Target, the excisionase-like protein of Edwardsiella tarda (possibly a single domain of it): MQKLLKLKEWNEQQPVKRCYGYILKAIKRGDIFPPPIKFGKEWCFEEKATYRMLTKRTSLMERINGETKKQRQ

Starting antibody Fv: VH: EVQLVESGGGLVKPGGSLKLSCAASGFTVSSYNMSWVRQTPEKRLEWVAMIVGGSSTTYYPDSVKGRFTISRDNAKNTLYLQMSSLRSEDTAMYYCARHTLFLIMDYWGQGTLVTVSA VL: DIQMTQSPASQSASLGESVTITCLASQTVGSQLAWYQQKPGKSPQLLIYAASTLADGVPSRFSGSGSGTKFSFKISSLQAEDFVSYYCQQLFDGPLTFGGGTKLEIK

Predicted structure:
Amino acid sequence: MQKLLKLKEWNEQQPVKRCYGYILKAIKRGDIFPPPIKFGKEWCFEEKATYRMLTKRTSLMERINGETKKQRQ
Amino acid sequence: EVQLVESGGGLVKPGGSLKLSCAASGFTVSSYNMSWVRQTPEKRLEWVAMIVGGSSTTYYPDSVKGRFTISRDNAKNTLYLQMSSLRSEDTAMYYCARHTLFLIMDYWGQGTLVTVSA
Amino acid sequence: DIQMTQSPASQSASLGESVTITCLASQTVGSQLAWYQQKPGKSPQLLIYAASTLADGVPSRFSGSGSGTKFSFKISSLQAEDFVSYYCQQLFDGPLTFGGGTKLEIK
């Protein structure tokens, strides 16, 4: 069973809700699987899309540190 | 067994209208993203409509937007494509297809031929 | 819209040879690319998704590779039933566009 959810609807179904900026960065990093598709200005997610298995606590800290690291230049 | 059977194709003059049907069996149409894809006489494939599973959300390419409407009847387990303001370039074999993971199209019907000719 | 340029448009080859078909996307599509086979008089059938993953039941002589804008589809050790048409499709950004197709003909 394959349905598409808009970003807000998909986020509401996740165990931990995130802000738009976080989700957009996760999309760009490829942390969401299956990857969402863009229709016009809307991001559409498969209902079963989740953060990847490799995004457990250590990977989450790595993503946060990666953002700070890029800002340091 | 999953099956998709299109019908309603035929010969239509430019400016005319036609409604295609896609009868589905072996699955619930409203639970899946469903699309219409057409194949021109030159054998090019063009996606022309999608309806999102569990909602009324639809998407179209600019080439048919405003002229084509995808819909479904959940009680009849049937997908539709309402076409209006038809042009000669709309001449094609029209397939309905079911999407699965990654939006790939795992089941296609046999197609129904639409010919738009003066 | 993302345009998919598929080449060659036609290709002749002999049984047992290998062929490679290419699709170029006008913008990145990541790895969200599928390959379909279409036999004469039939609808397309999925062969490969996510650029390189074989669909269930597809023989291992079929393979796909690539990411971003350049994708390749290869058939090794051509069988008689492989001399049909092939299409790529991007599934990254709507509209969901197809390549122009490749007809494979036996020499």
């Amino acid at each position: 069973m394959q349905k598409l959810l808009k970003l807000k609807e998909w986020n509401e179904q996740q165990p931990v809700k995130r802000c738009y900026g976080y989700i957009l960065k996760a999309i760009k990093r490829g942390d969401i699987f299956p990857p969402p598709i863009k229709f016009g200005k809307e991001w559409c997610f498969e209902e079963k899309a989740t953060y990847r298995m490799l995004t457990k606590r250590t990977s989450l800290m790595e993503r946060i540190n990666g953002e700070t690291k890029k800002q340091r230049q | 067994e999953v099956q998709l059977v299109e019908s309603g194709g035929g010969l239509v003059k430019p400016g005319g209208s036609l409604k295609l049907s896609c009868a589905a069996s072996g699955f619930t149409v409203s639970s899946y993203n469903m699309s219409w894809v057409r194949q021109t006489p030159e054998k090019r494939l063009e996606w022309v409509a999608m309806i999102v599973g569990g909602s009324s959300t639809t998407y179209y390419p600019d080439s048919v937007k405003g002229r084509f409407t995808i819909s479904r009847d959940n009680a009849k387990n049937t997908l539709y494509l309402q076409m209006s303001s038809l042009r000669s370039e709309d001449t094609a074999m029209y397939y309905c297809a079911r999407h699965t993971l990654f939006l790939i199209m795992d089941y296609w019907g046999q197609g129904t031929l639409v010919t738009v000719s003066a | 819209d993302i345009q998919m340029t598929q080449s060659p448009a036609s290709q002749s080859a002999s049984l047992g040879e290998s062929v490679t078909i290419t699709c170029l996307a006008s913008q990145t599509v990541g790895s969200q690319l599928a390959w379909y086979q279409q036999k004469p008089g039939k609808s397309p059938q999925l062969l490969i998704y996510a650029a390189s993953t074989l669909a269930d039941g597809v023989p291992s002589r079929f393979s796909g590779s690539g990411s971003g804008t350049k994708f390749s589809f290869k058939i090794s050790s051509l069988q008689a039933e492989d001399f049909v048409s092939y299409y790529c499709q991007q599934l990254f950004d709507g509209p969901l566009t197809f390549g122009g197709g490749t007809k494979l003909e036996i020499k």

The site is built largely from strands and loops. At the target's N-terminus, Met1, Gln2 and Leu4 meet VH, with hydrogen bonds from VH Asn33 to Gln2. CDR-H3 lies across Phe33, Pro34, Pro35 and Ile37 and reaches Glu46. CDR-L3 pairs its backbone with that of Lys38, while neighboring Phe39 sits against VH Trp47, VH Met50, VH Tyr59 and VL Leu96.

Binder residues are marked VH or VL and numbered sequentially along each chain; unmarked residues belong to the target. All structures and binding effects here are a prediction model's estimates, and none has been measured. The baseline is the best design so far.

## Trial 1: VH F102Y

When VH F102Y is modeled, the complex is about as stable as the baseline. VH Phe102, in CDR-H3, rests on Phe33, Pro34 and Pro35 and hydrogen-bonds through its backbone to Glu46. Tyrosine keeps that bond and the proline contacts but loses Phe33, and a hydrogen bond from VH Asn33 to the Gln2 backbone also goes. Either ring seems to suit the prolines, and the hydroxyl finds no partner. Phenylalanine stays.

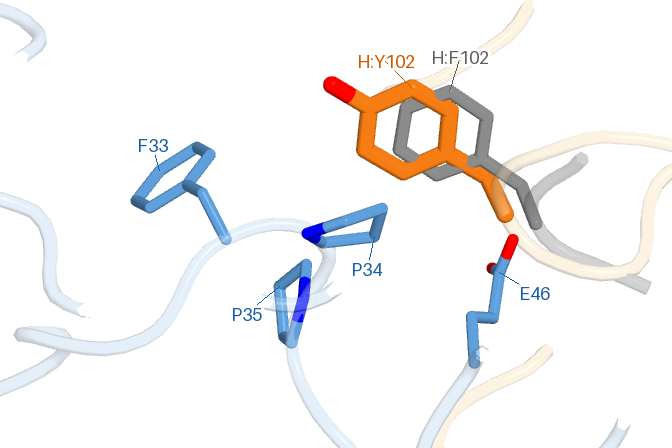
VH F102Y beside Phe33, Pro34, Pro35 and Glu46, with the old side chain gray, the new one orange and target residues blue. Only one of the repeated predictions is pictured each time, with dashes for its possible hydrogen bonds; only those that persist from model to model count as bonds in the text.

## Trial 2: VL G94M

The VL G94M variant has far lower predicted affinity than the baseline. VL Gly94, in CDR-L3, makes a main-chain hydrogen bond with the Lys38 backbone, and with methionine there the binder cannot be placed reliably. Such pairing brings the chains close, so a long side chain may have nowhere to go. The replacement is dropped.

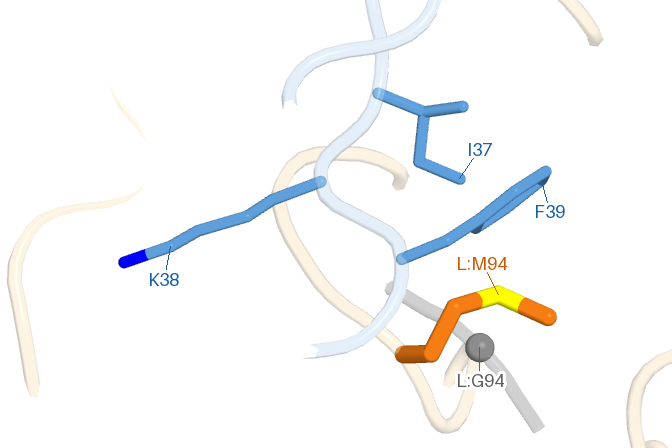
VL G94M with Ile37, Lys38 and Phe39.

## Trial 3: VL G94D

As a result of VL G94D, predicted affinity is lost, though less severely than with methionine. A carboxylate near Lys38 might look attractive, but again no dependable binding mode emerges. Since a greasy and a charged side chain both do harm, the pairing probably relies on glycine's small size or its unusual backbone freedom. Glycine is retained.

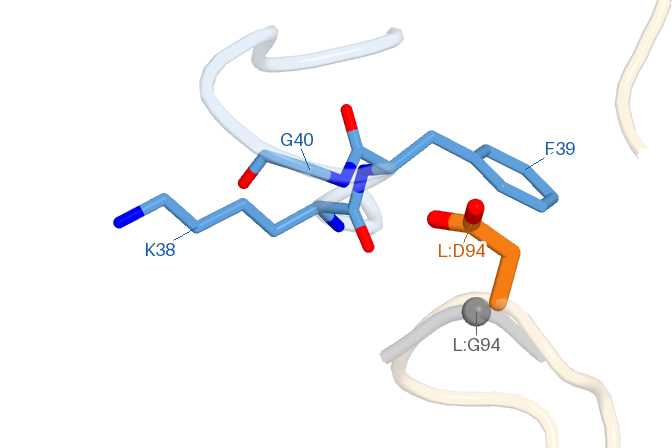
VL G94D, laid onto the earlier design's pose, with Lys38, Phe39 and Gly40.

## Trial 4: VH N33H

Binding after VH N33H is predicted to be much weaker. In CDR-H1, VH Asn33 hydrogen-bonds to the Gln2 backbone through both its main chain and its side chain, and leans on Leu4. The histidine variant has no trustworthy pose. An imidazole can also hydrogen-bond, but it is bulkier and presumably cannot reproduce the small amide's geometry. Asparagine remains.

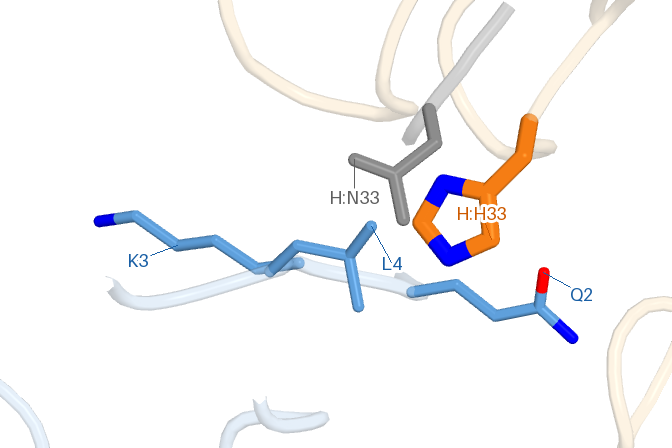
VH N33H with Gln2, Lys3 and Leu4.

## Trial 5: VH T100L

With VH T100L installed, the binder is expected to be roughly equivalent to the baseline. VH Thr100 in CDR-H3 only grazes Gln2 and Glu46, and leucine grazes Gln2 alone. Elsewhere, VH Leu101 gains Glu46 and VL Leu96 gains Ile37, while VH Asn33 loses its main-chain pairing with Gln2. This side chain seems too peripheral to matter much, and the baseline is unchanged.

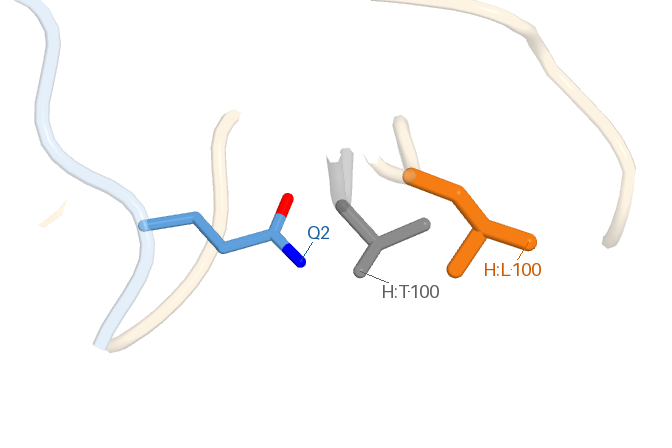
VH T100L next to Gln2.

## Trial 6: VL F92Y

Modeling VL F92Y leaves the stability of the complex essentially unaffected. VL Phe92 provides CDR-L3's other main-chain hydrogen bond with Lys38, and tyrosine preserves it. The added hydroxyl makes no new interaction, which fits the neutral result. Phenylalanine is kept.

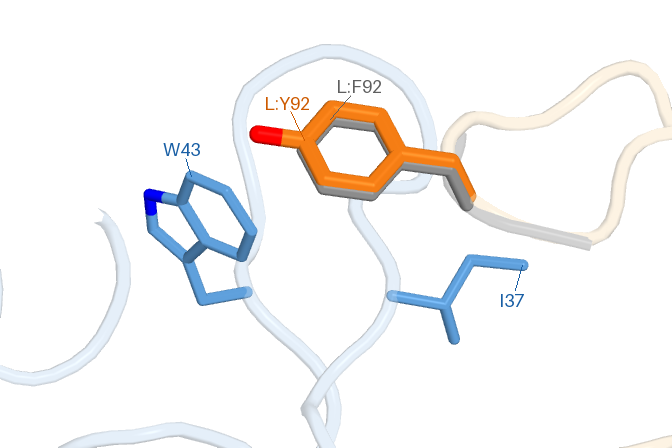
VL F92Y with Ile37 and Trp43, the old binder laid onto the new pose.

## Trial 7: VL G30I

For the VL G30I variant, computed affinity increases over the baseline. VL Gly30 in CDR-L1 has no consistent contact, and isoleucine just brushes helix residues Ile27 and Lys28. The clearer changes are indirect: VL Phe92 now packs against Trp43 and VL Leu96 against Ile37, although VH Asn33 loses its main-chain pairing with Gln2. The branched hydrocarbon may help seat VL on this hydrophobic surface. This design becomes the baseline.

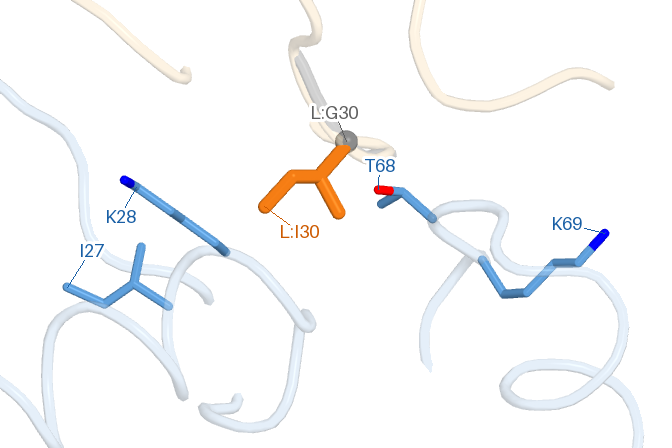
VL G30I with Ile27, Lys28, Thr68 and Lys69, the old binder laid onto the new pose.

## Trial 8: VH L103F

VH L103F brings a gain in predicted affinity. This CDR-H3 residue lies against Leu4 and Ile37 both before and after, so the identity of its partners does not explain the gain. A plausible reading is that the larger ring fills the space between these aliphatic strand residues more completely. The replacement is carried forward.

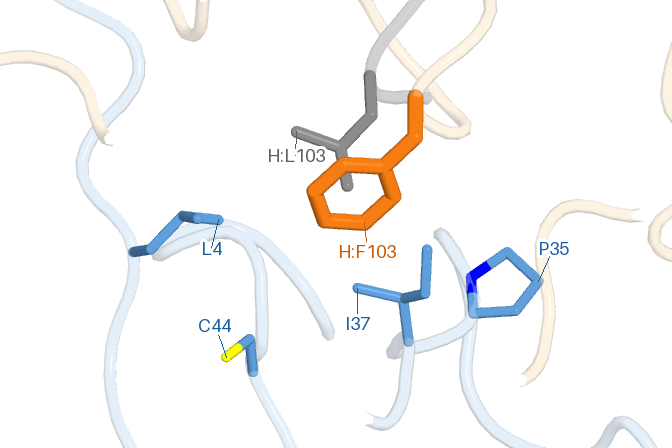
VH L103F among Leu4, Pro35, Ile37 and Cys44.

## Trial 9: VH V52T

Predicted binding after VH V52T is about the same. VH Val52 in CDR-H2 packs against Leu4, whereas threonine, similar in shape but with a hydroxyl in place of a methyl, scarcely reaches it. That contact apparently contributes little. The baseline keeps valine.

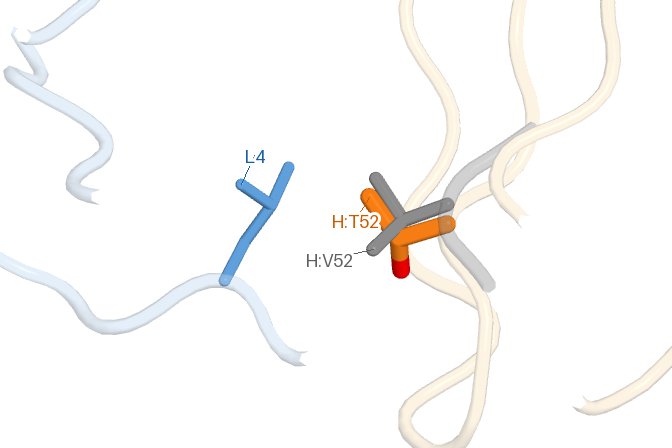
VH V52T beside Leu4.

## Trial 10: VH M50L, VH Y59A and VL F92L

With VH M50L, VH Y59A and VL F92L installed, the binder is predicted to be far inferior. Both CDR-H2 positions still touch Phe39, but alanine gives up the packing of VH Tyr59 on Cys44 and its hydrogen bond to Glu42. VL Leu92 holds Lys38 and Trp43 yet loses Ile27, which the baseline's phenylalanine now reaches; VL Ile30 picks it up instead. Removing two rings probably thins the interface, but the blame cannot be apportioned. None of the three is kept.

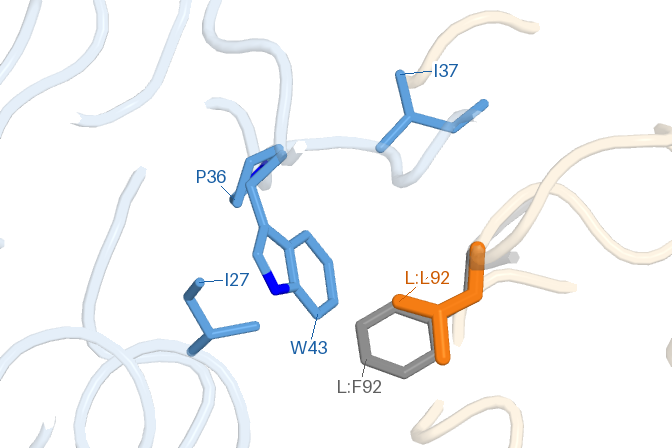
VL F92L with Ile27, Pro36, Ile37 and Trp43.

## Trial 11: VL F92I

When VL F92I is modeled, the complex is destabilized. Isoleucine maintains the Lys38 backbone bond and the Trp43 contact, but Ile27 again passes to VL Ile30, and VH Asn33 comes away from Leu4. As tyrosine was tolerated earlier, the likely requirement is a ring long enough to span Trp43 and the helix. The baseline stands.

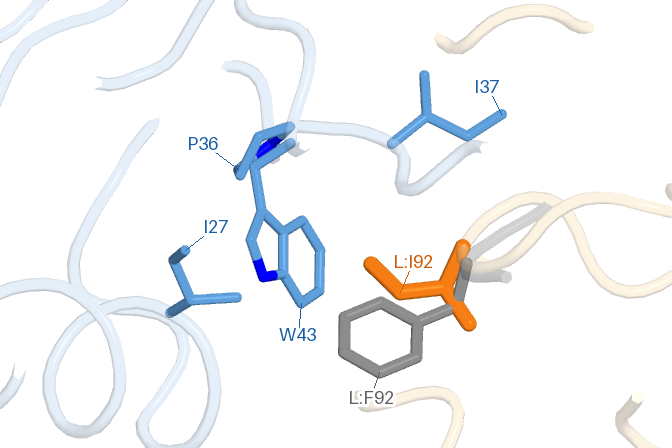
VL F92I with Ile27, Pro36, Ile37 and Trp43.

## Trial 12: VH Y59L, VL L91N and VL F92W

The variant carrying VH Y59L, VL L91N and VL F92W falls far below the baseline in predicted affinity. It has no reliable pose, so only the old contacts can guide us. Leucine cannot make the hydrogen bond from VH Tyr59 to Glu42, asparagine puts a polar group where VL Leu91 skims Ile37, and tryptophan may be too bulky for the space between Ile27 and Trp43. Any of these could be responsible, and all are discarded.

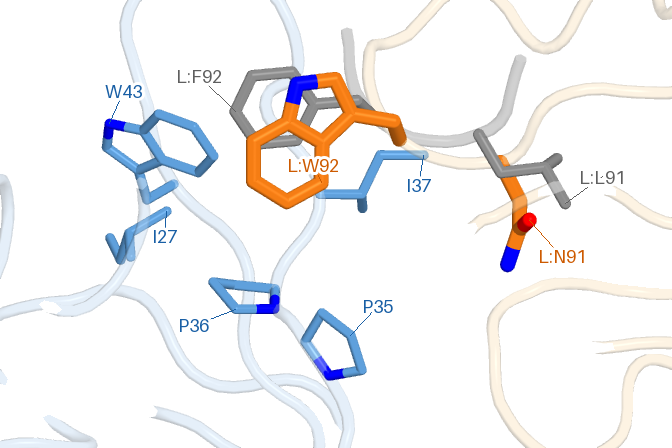
VL F92W and VL L91N with Ile27, Pro35, Pro36, Ile37 and Trp43.

## Trial 13: VH L101T, VL L91A and VL D93Y

As a result of VH L101T, VL L91A and VL D93Y together, predicted affinity is gained. VH Leu101 in CDR-H3 merely lies against Lys48, whereas threonine hydrogen-bonds to both Glu46 and Lys48, as suits a hydroxyl beside charged groups. In CDR-L3, VL Tyr93 keeps the aspartate's packing on Lys38 and adds Trp43, while VL Ala91 skims Ile37 just as leucine did.

Further off, the backbones of VH Asn33 and VH His99 gain hydrogen bonds to Gln2, and VH Phe103 reaches Pro36. VH Tyr59 loses its bond to Glu42, which is thus apparently dispensable, and VL Leu96 leaves Phe39. Better polar matching and extra aromatic packing may both help, but no single replacement can be credited. All three enter the baseline.

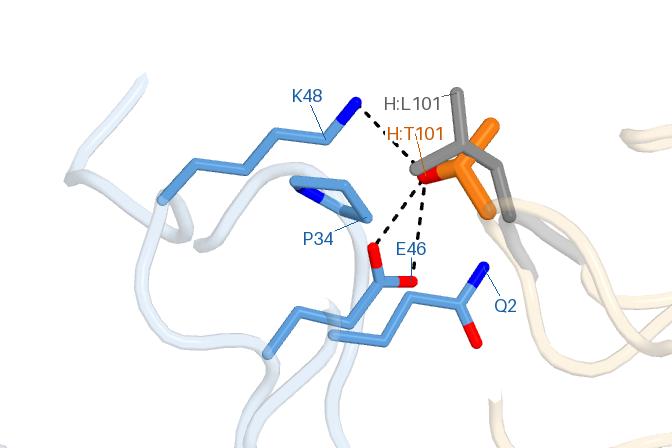
VH L101T with Gln2, Pro34, Glu46 and Lys48.

## Trial 14: VH N33L, VH T100Q and VH F103Y

Binding after VH N33L, VH T100Q and VH F103Y is computed to be far weaker. VH Leu33 keeps a backbone hydrogen bond to Gln2 but cannot make asparagine's side-chain bond; VH Gln100 adds a backbone bond to the same residue. CDR-H3 also rearranges. VH Tyr103 packs only on Pro35, abandoning Leu4, Pro36, Ile37 and Glu46. VH Phe102 moves onto Leu4, Ile37 and Glu46, leaving Phe33 and Pro34, and VH Thr101 loses its bond to Glu46.

The tyrosine hydroxyl may be unwelcome in the hydrophobic hollow, though the lost amide could matter as much. The set is not adopted.

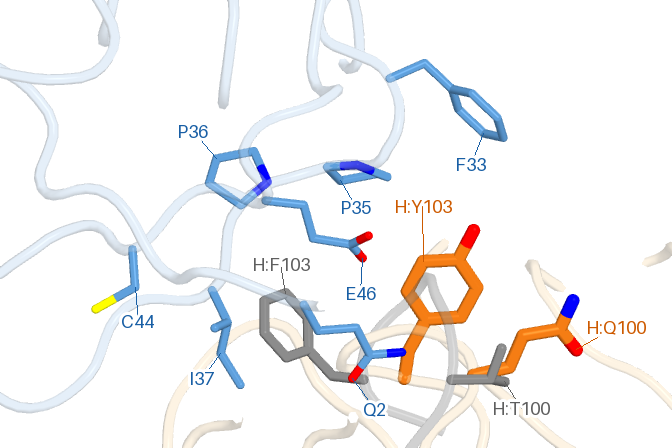
VH F103Y and VH T100Q with Gln2, Phe33, Pro35, Pro36, Ile37, Cys44 and Glu46.

## Trial 15: VL F92L

With VL F92L installed alone, the binder is expected to be inferior to the baseline. Phenylalanine here covers Ile27, Lys28 and Trp43. Leucine retains Trp43 and the Lys38 backbone bond but lets go of both helix residues, and VL Ile30 loses its contact with Pro35. As with isoleucine, the shorter side chain seems unable to bridge strand and helix, so phenylalanine stays.

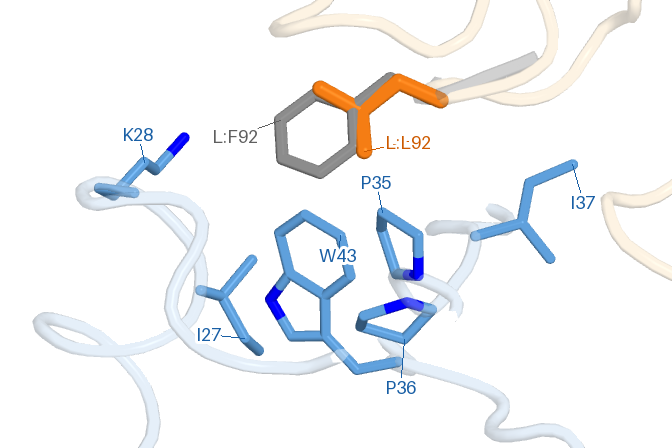
VL F92L with Ile27, Lys28, Pro35, Pro36, Ile37 and Trp43.

## The final design

The best design is that of trial 13, carrying VH L101T, VH L103F, VL G30I, VL L91A and VL D93Y. Its predicted binding is far better than the starting design's, and its interface is modeled with confidence.

Final sequence: VH: EVQLVESGGGLVKPGGSLKLSCAASGFTVSSYNMSWVRQTPEKRLEWVAMIVGGSSTTYYPDSVKGRFTISRDNAKNTLYLQMSSLRSEDTAMYYCARHTTFFIMDYWGQGTLVTVSA VL: DIQMTQSPASQSASLGESVTITCLASQTVISQLAWYQQKPGKSPQLLIYAASTLADGVPSRFSGSGSGTKFSFKISSLQAEDFVSYYCQQAFYGPLTFGGGTKLEIK

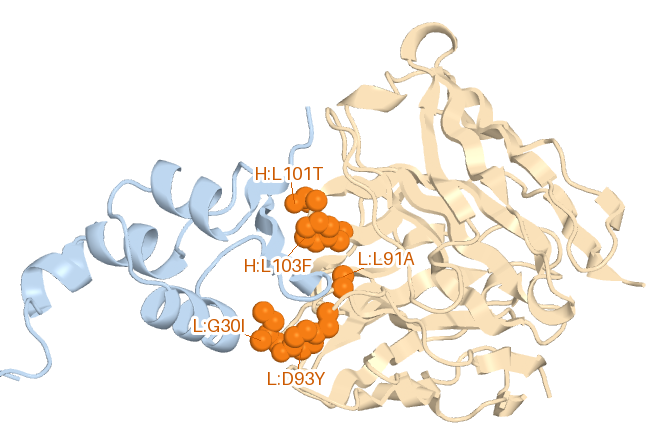
The final complex, with the target pale blue, the binder pale orange and side chains that differ from the start as orange spheres.

## What this target wants

The predictions favor hydrogen-bonded anchors at Gln2 and Lys38 with aromatic packing between them. Gln2 is best served by the small amide of VH Asn33. Lys38 pairs with the backbones of VL Phe92 and VL Gly94, and the latter position should stay glycine.

Phenylalanine is favored at VH 103, against Leu4 and Ile37, and at VL 92, spanning Trp43 and the helix. VH 102 accepts phenylalanine or tyrosine over the prolines, and isoleucine improves on glycine at VL 30. Threonine at VH 101, facing Glu46 and Lys48, and tyrosine at VL 93 are supported only as a set with alanine at VL 91. VH 52 and VH 100 tolerated the single replacements tried.

The models argue against adding a side chain at VL 94, enlarging VH Asn33, or trading the ring at VL 92 for an aliphatic group. Tyrosine at VH 103 and changes to VH Met50 or VH Tyr59 around Phe39 also call for caution, although these fared badly only in combinations.